User: The target is an anti-sigma factor antagonist from Betaproteobacteria.

Target sequence: MMLNGNFTFESHREFKQATTAALETPGLTELEMDFGAVDYMDSAALGMLLLLNERANGRKVTLINCRGTVKAVLEIANFGKIFEIK

Starting minibinder sequence: SRPITAEFLDFAKETLELLAKRMTNPQDKRDAERLARIHKRATETGNFGIDADGIRRTLRRVASNQTDYINKAVLLMLVYLTQNDKEEVQSL

Computed backbone of the complex, before any changes:
């Protein structure tokens, strides 16, 4: 699943809808979140990702192409403990 | 400044319910569950029926008690969003 622009609370509804649809795919065992086009992430995004992991219910969630401030925020919040971050 | 919306109140409720499941300290768990009910009621009535400062103080107290850094970071995020949506950051 590909993200773009600012990953903030303003995108919460669209993020929740898209990830819910992805997780409803029959036979899905993992979800990949591509941050390559994401330049900015606010603190609400931490809660959005934590809730995503709960909805994944044991399925693997991987965050890829994290860079710049996105990478720094995820590292500071210690989200590598929950997610595989590449 | 960012207004408090029903969407935010639902998000806060869902987040607090998740954090309560993650918490092991019984008092913190009860506090998180109470805060979730407050946010749920505010969404349903359109009324943030409690002093926002009181809510922030409770969130900070529960965050200060957390040994799980992820729980602490997410609780502090909620404090920030209820206090000042124009300024980011606190120390996470």
């Amino acid at each position: 699943m590909m993200l773009n622009g600012n990953f903030t609370f303003e995108s919460h509804r669209e993020f929740k809808q898209a990830t819910t649809a992805a997780l409803e795919t029959p036979g899905l065992t993992e979800l990949e979140m591509d941050f390559g086009a994401v330049d900015y992430m606010d603190s609400a995004a931490l809660g959005m990702l934590l809730l995503l992991n709960e909805r994944a219910n044991g399925r693997k969630v991987t965050l890829i192409n994290c860079r710049g401030t996105v990478k720094a925020v995820l590292e500071i919040a210690n989200f590598g403990k929950i997610f595989e971050i590449k | 400044s960012r207004p408090i919306t029903a969407e935010f109140l639902d998000f806060a409720k869902e987040t607090l319910e998740l954090l309560a499941k993650r918490m092991t300290n019984p008092q913190d768990k009860r506090d998180a569950e109470r805060l979730a009910r407050i946010h749920k009621r505010a969404t349903e009535t359109g009324n943030f029926g409690i002093d926002a400062d009181g809510i922030r103080r409770t969130l900070r107290r529960v965050a200060s008690n957390q040994t799980d850094y992820i729980n602490k970071a997410v609780l502090l995020m909620l404090v920030y969003l209820t206090q000042n949506d124009k300024e980011e950051v606190q120390s996470l």

Model: All structures and effects on binding discussed here are computed, not measured.

User: What does E88Y, in the binder's fifth helix, do?

Model: Predicted affinity stays about the same. Neither glutamate nor tyrosine keeps a contact with the target here. Elsewhere, binder Y69, K86 and L92 pick up packing while binder I70 loses some, with no net benefit. The starting design remains the reference, the best design so far, on which each mutant is built and against which it is judged.

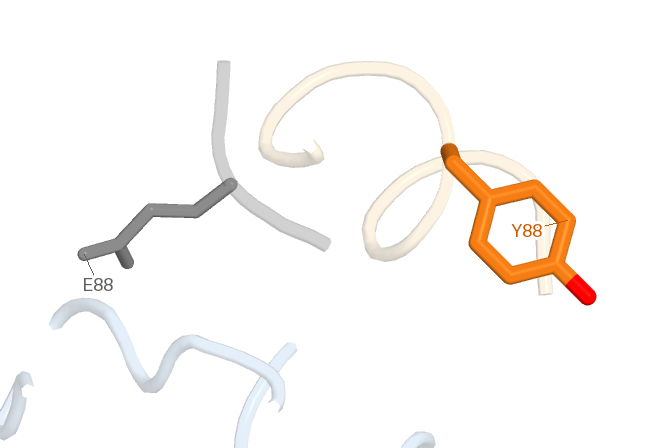
E88Y, with the old binder laid onto the new pose, the old side chain gray and the new one orange; target residues, blue in close-ups, are too distant to be drawn. Here and below, any dashes link polar atoms that lie close in one sampled model; the text goes by what most predictions agree on, which may be fewer bonds.

User: What about L18V, in the first helix?

Model: It brings a large predicted gain. Valine lies against target L50, L51 and E54, just as leucine does, but its neighbors shift. Binder L19 and R22 now reach target L50, and binder I70 trades that residue for target N78. The shorter side chain may let the helix settle closer while still covering the hydrophobic patch. This mutant becomes the reference.

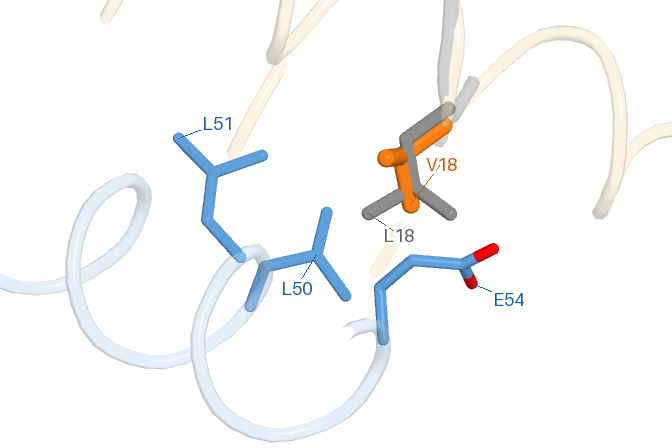
L18V beside target L50, L51 and E54.

User: How do F8M in the first helix, Y69K in the fourth and E87D in the fifth fare together?

Model: Predicted affinity increases, and all three changes are carried forward. Binder M8 takes over the phenylalanine's packing against target F9, binder K69 rests on target N78 as the tyrosine does, and position 87 stays off the interface. Binder A73 loses touch with target A77. These contacts do not explain the improvement, and no single change can be credited.

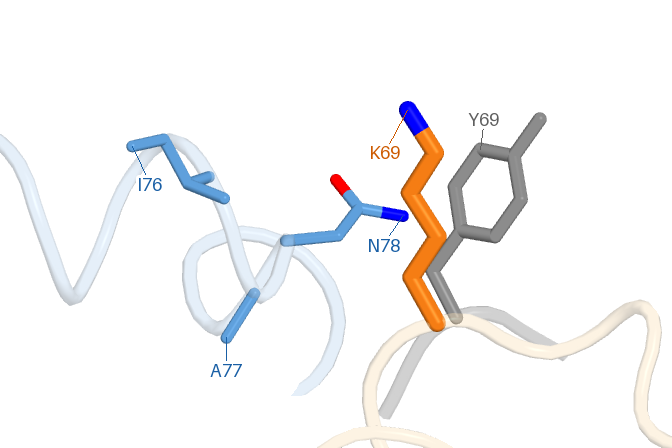
Y69K with target I76, A77 and N78.

User: And H39L, in the second helix?

Model: There is no appreciable predicted gain or loss, so the reference stays. Neither side chain has a lasting contact with the target. Binder F11 and A73 add packing on target A44 and A77 respectively, while the backbone hydrogen bond between binder I70 and target A77 disappears.

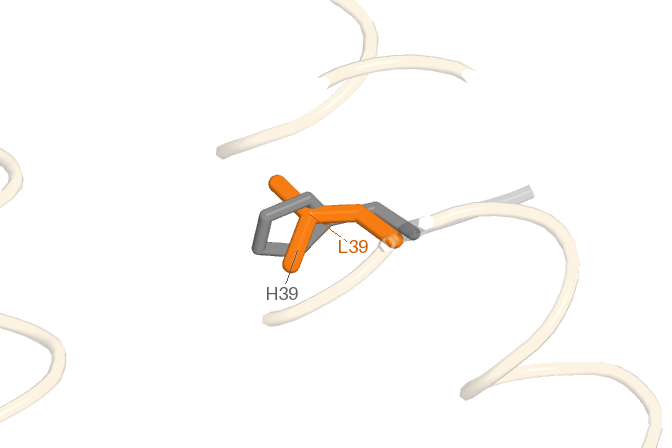
H39L, with no target residue near enough to show.

User: What happens with E7Y in the first helix and V74M in the fourth?

Model: The pair gives a predicted loss and is not kept. Binder E7 forms a salt bridge with target R13, hydrogen-bonds to H12 and packs against F9 and H12. Tyrosine contacts only R13, and without a complementary charge. Methionine at 74 keeps target L46 and L50 and adds G47, but binder L19 and R22 come away from L50. The missing charge pair or the longer methionine could be responsible; this mutant cannot separate them.

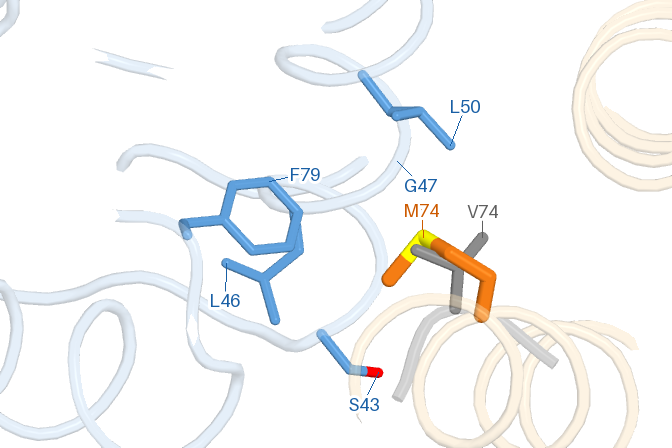
V74M among target S43, L46, G47, L50 and F79.

User: What is the effect of N65Q, in the third helix?

Model: Predicted affinity is essentially unchanged. Glutamine carries the same amide on a slightly longer arm, and neither residue engages the target. Binder A73 regains its contact with target A77, but the reference stands.

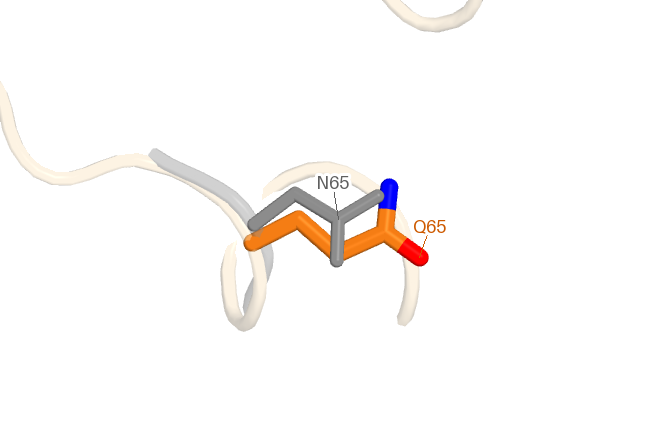
N65Q, with no target residue in drawing range.

User: How about E7K, K21I and R22E, all in the first helix?

Model: The predicted loss is large, and the mutant cannot be placed reliably on the target. In the reference, binder E7 and K21 form salt bridges with target R13 and E54 respectively, and binder R22 leans on target L50. Lysine at 7 would face another positive charge, isoleucine cannot pair with E54, and position 22 reverses its charge. Poorer charge matching is a plausible cause, though each change's share is unknown. None is kept.

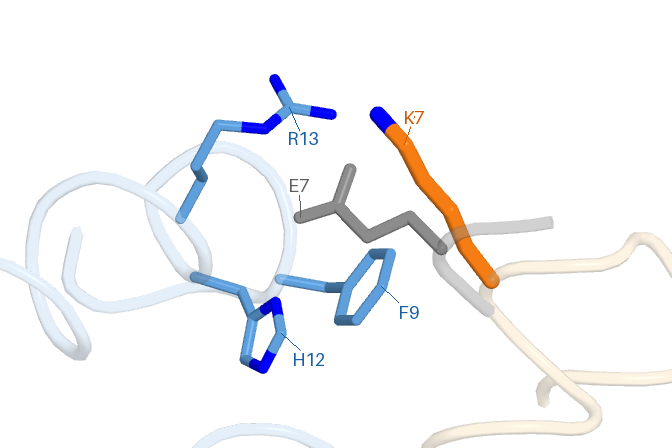
E7K laid onto the earlier design's pose, near target F9, H12 and R13.

User: What do V18F in the first helix and V89T in the fifth do?

Model: Predicted affinity decreases sharply, so the reference holds. Phenylalanine still meets target L50, L51 and E54, but binder L19 and R22 lose L50 and binder I70 returns to it. That largely undoes the rearrangement seen with L18V, suggesting that bulk at 18 props the helix away. V89T also removes a glancing contact with target S43 and may contribute.

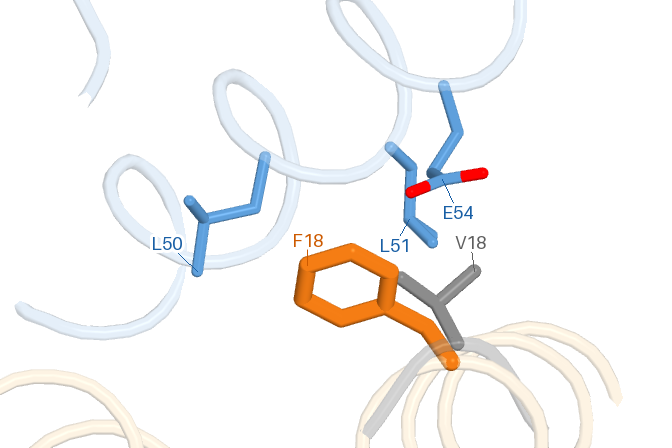
V18F beside target L50, L51 and E54.

User: And E7A and E14R in the first helix, with I70T in the fourth?

Model: This combination gives a large predicted loss and is dropped. No dependable bound arrangement emerges, so only the old contacts offer clues. Alanine would remove the salt bridge to target R13, and arginine at 14 would turn the salt bridge with target K16 into a meeting of positive charges. Threonine offers less hydrophobic surface where binder I70 sits against target N78, F79 and I82. Any of these could matter.

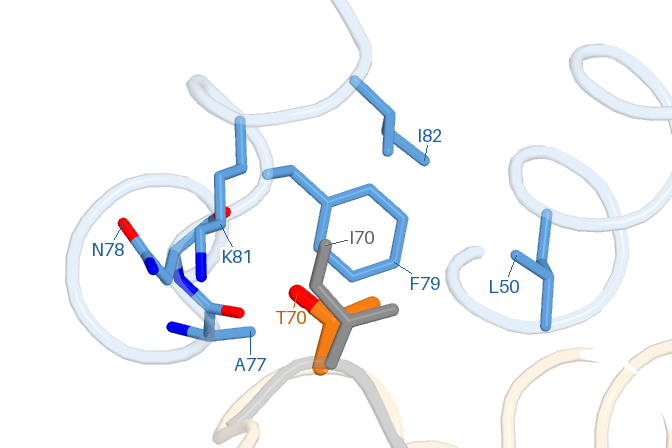
I70T laid onto the earlier design's pose, with target L50, A77, N78, F79, K81 and I82.

User: What comes of F11E with T15F, in the middle of the first helix?

Model: Predicted affinity decreases steeply, leaving no trustworthy model of the complex, and neither change is kept. In the reference, binder F11 nestles among target F9, H12, G47, M48 and L51. Glutamate would put a charge into this mostly nonpolar site, which is generally costly. Binder T15 only grazes target L51, and a phenylalanine there may not fit. The two effects are not separated.

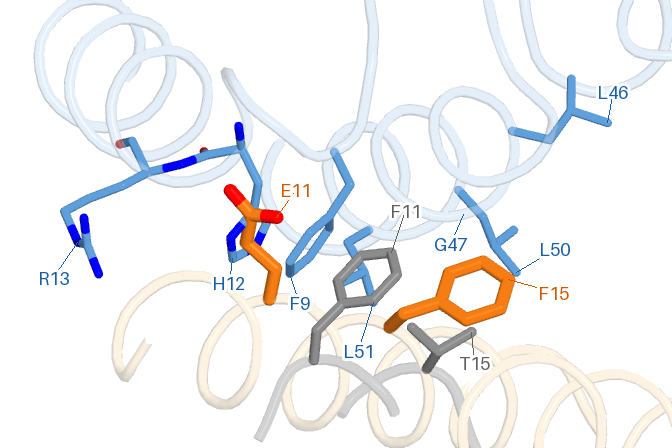
F11E and T15F laid onto the earlier design's pose, with target F9, H12, R13, L46, G47, L50 and L51.

User: What about I4T, in the binder's N-terminal loop?

Model: The result is a predicted gain, and this mutant becomes the reference. Isoleucine has no stable target contact, and threonine merely brushes target R13. Around it, however, binder S1 gains a hydrogen bond to R13 and binder P3 settles on target F9 and E10. Binder E7 gives up its packing on F9 and its hydrogen bond to target H12, but keeps its salt bridge. The small polar residue probably acts indirectly, by letting the loop lie along the target.

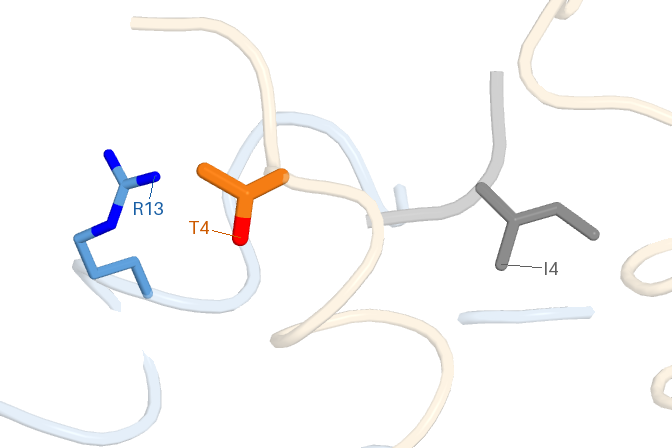
I4T near target R13, with the old binder laid onto the new pose.

User: How do K69P in the fourth helix and D87E in the fifth compare?

Model: They leave predicted affinity about level and are not adopted. Proline rests on target N78 as lysine does, and neither acid at 87 holds on to the target. Position 69 lies near the start of its helix, where proline is often tolerated, and its contact seems not to need a positive charge.

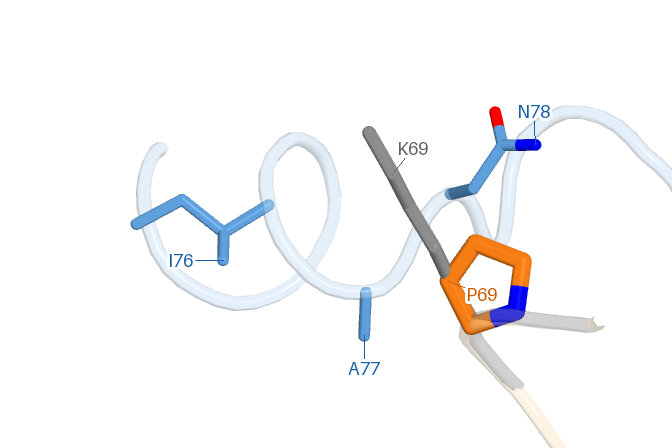
K69P with target I76, A77 and N78.

User: What does I70T do alone?

Model: Predicted affinity hardly moves, and the reference keeps isoleucine. Threonine retains target F79 and I82, loses the packing on N78 and hydrogen-bonds to the backbone of target A77, so polar bonding may offset the smaller hydrophobic surface. This points toward E7A and E14R in the earlier triple mutant's predicted loss, although the reference has since acquired T4.

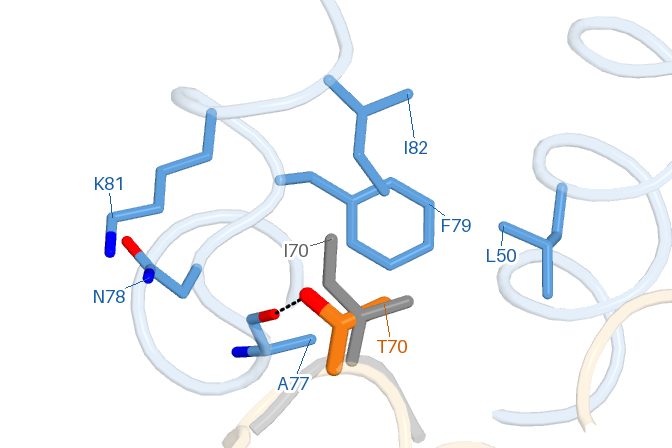
I70T among target L50, A77, N78, F79, K81 and I82.

User: And E7Y alone?

Model: Predicted affinity decreases, so glutamate stays. Tyrosine packs against target F9 and R13 and hydrogen-bonds to H12 and the R13 backbone. However, the salt bridge is gone, binder S1 loses target R13, and binder P3 loses target E10. The ring's new contacts apparently do not make up for the charge pair and the loop's hold.

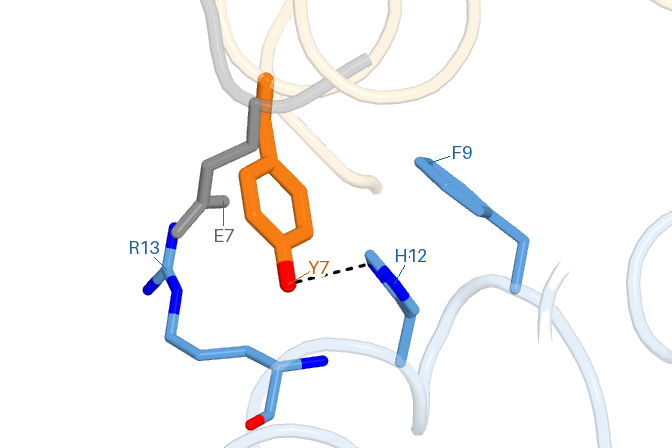
E7Y beside target F9, H12 and R13.

User: How does T4Y, in the N-terminal loop, fare?

Model: It produces a predicted loss and is set aside. Tyrosine lacks even threonine's light touch on target R13, and binder S1 and P3 let go of the target. Binder E7 recovers its contacts with target F9 and H12, much as with isoleucine at 4. Both larger, more hydrophobic residues thus seem to disfavor the loop arrangement that threonine allows.

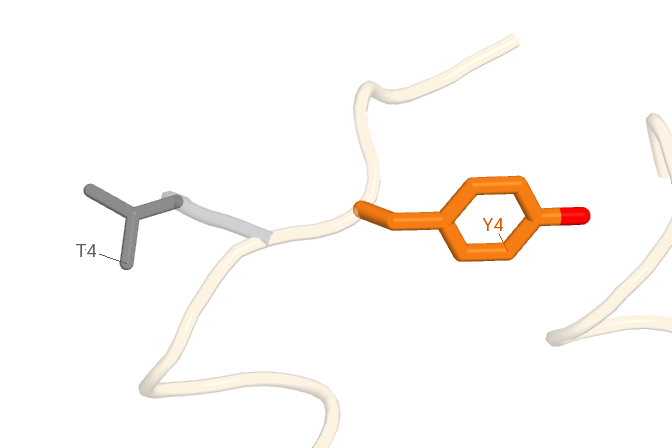
T4Y, with the old binder laid onto the new pose and no target residue close enough to draw.

User: What about T15V, in the first helix?

Model: The change is roughly neutral for predicted affinity. Swapping a hydroxyl for a methyl turns a marginal contact with target L51 into packing on G47 and L51. Binder F11, A73 and V74 also add contacts. Valine appears to fit, but the extra packing brings no clear benefit, and the reference keeps T15.

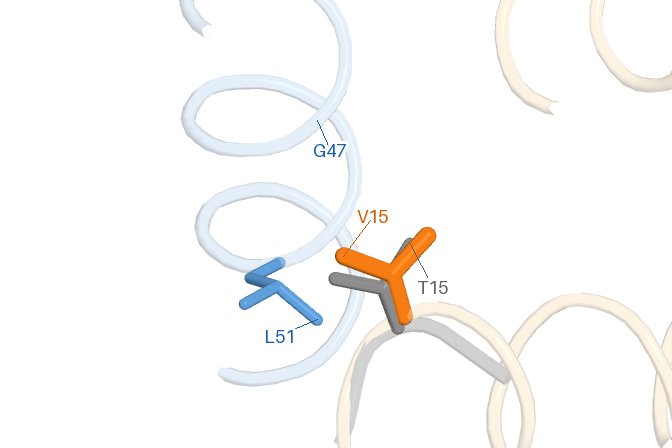
T15V next to target G47 and L51.

User: What happens with V18E, a turn farther along?

Model: A predicted loss follows, and valine stays. Glutamate reaches the same target residues, L50, L51 and E54, but brings its negative charge close to that of E54. Repulsion, along with the cost of a carboxylate against leucines, is the likely reason. Among the residues tried at 18, the small nonpolar one does best.

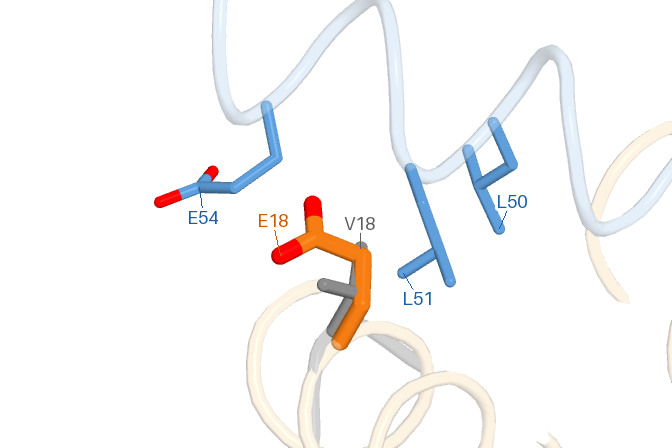
V18E beside target L50, L51 and E54.

User: And D10T with R22P, both in the first helix?

Model: Predicted affinity decreases greatly, and both changes are discarded. Threonine loses binder D10's faint contact with target K16, and proline loses binder R22's packing on target L50. Proline also lacks the backbone hydrogen used in helical bonding, so it may distort this end of the helix. That makes it the likelier cause, though it is not tested alone.

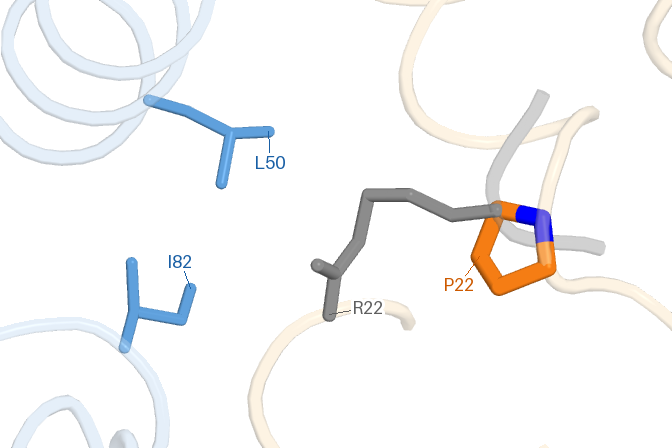
R22P with target L50 and I82.

User: What do Y80E and L81H, in the fourth helix, do?

Model: Together they give a predicted gain and become part of the reference. Binder Y80 only skims target S43, whereas glutamate hydrogen-bonds to it. Binder L81 has no persistent contact in the preceding reference, and histidine lightly touches target S43 and A44. Polar side chains may suit this edge of the site better, but neither change is isolated.

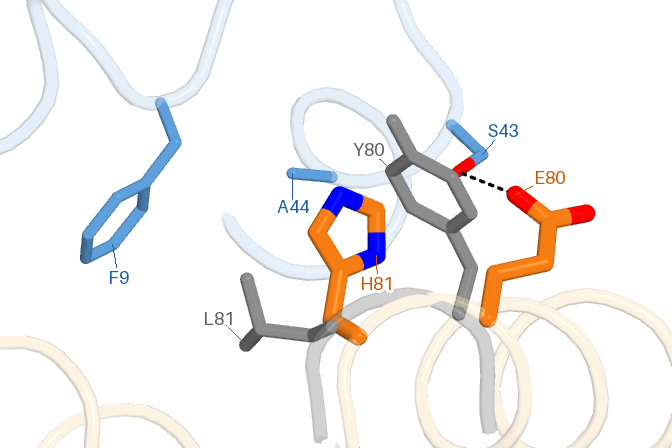
Y80E and L81H near target F9, S43 and A44.

User: Which design is best overall?

Model: It is the mutant carrying I4T, F8M, L18V, Y69K, Y80E, L81H and E87D, which shows a large predicted gain over the start and a confidently modelled interface.

Its sequence: SRPTTAEMLDFAKETLEVLAKRMTNPQDKRDAERLARIHKRATETGNFGIDADGIRRTLRRVASNQTDKINKAVLLMLVEHTQNDKDEVQSL

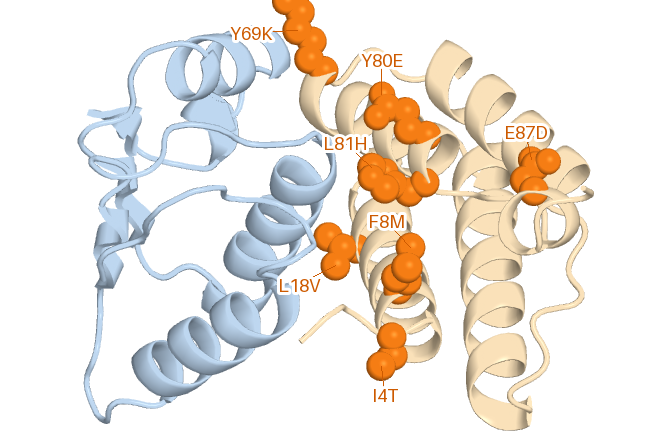
The whole final complex, with the target pale blue, the binder pale orange and side chains that differ from the start as orange spheres.

User: What does this target want from a binder?

Model: The predictions favor a nonpolar center flanked by matching charges. On the binder's first helix, aromatic F11 fills the site around target G47, M48 and L51, and M8 covers target F9. A small hydrophobic residue at 18 appears to let binder L19 and R22 reach target L50. Acidic residues at binder 7 and 14 pair with target R13 and K16, and a basic one at 21 pairs with target E54, though of these only position 7 is changed alone.

On the fourth helix, binder I70, V74 and M77 supply packing, with threonine tolerated at 70. Polar residues are favored at the edges: T4 in the binder's loop, and E80 with H81 near target S43. Single changes away from the interface, at 39, 65 and 88, make little difference.

The predictions argue against extra bulk or a negative charge at 18, a large hydrophobic residue at 4, and giving up the acid at 7. With less certainty, because the evidence comes from combined changes, they also disfavor a charge at 11, a positive charge at 14, a large ring at 15 and proline at 22.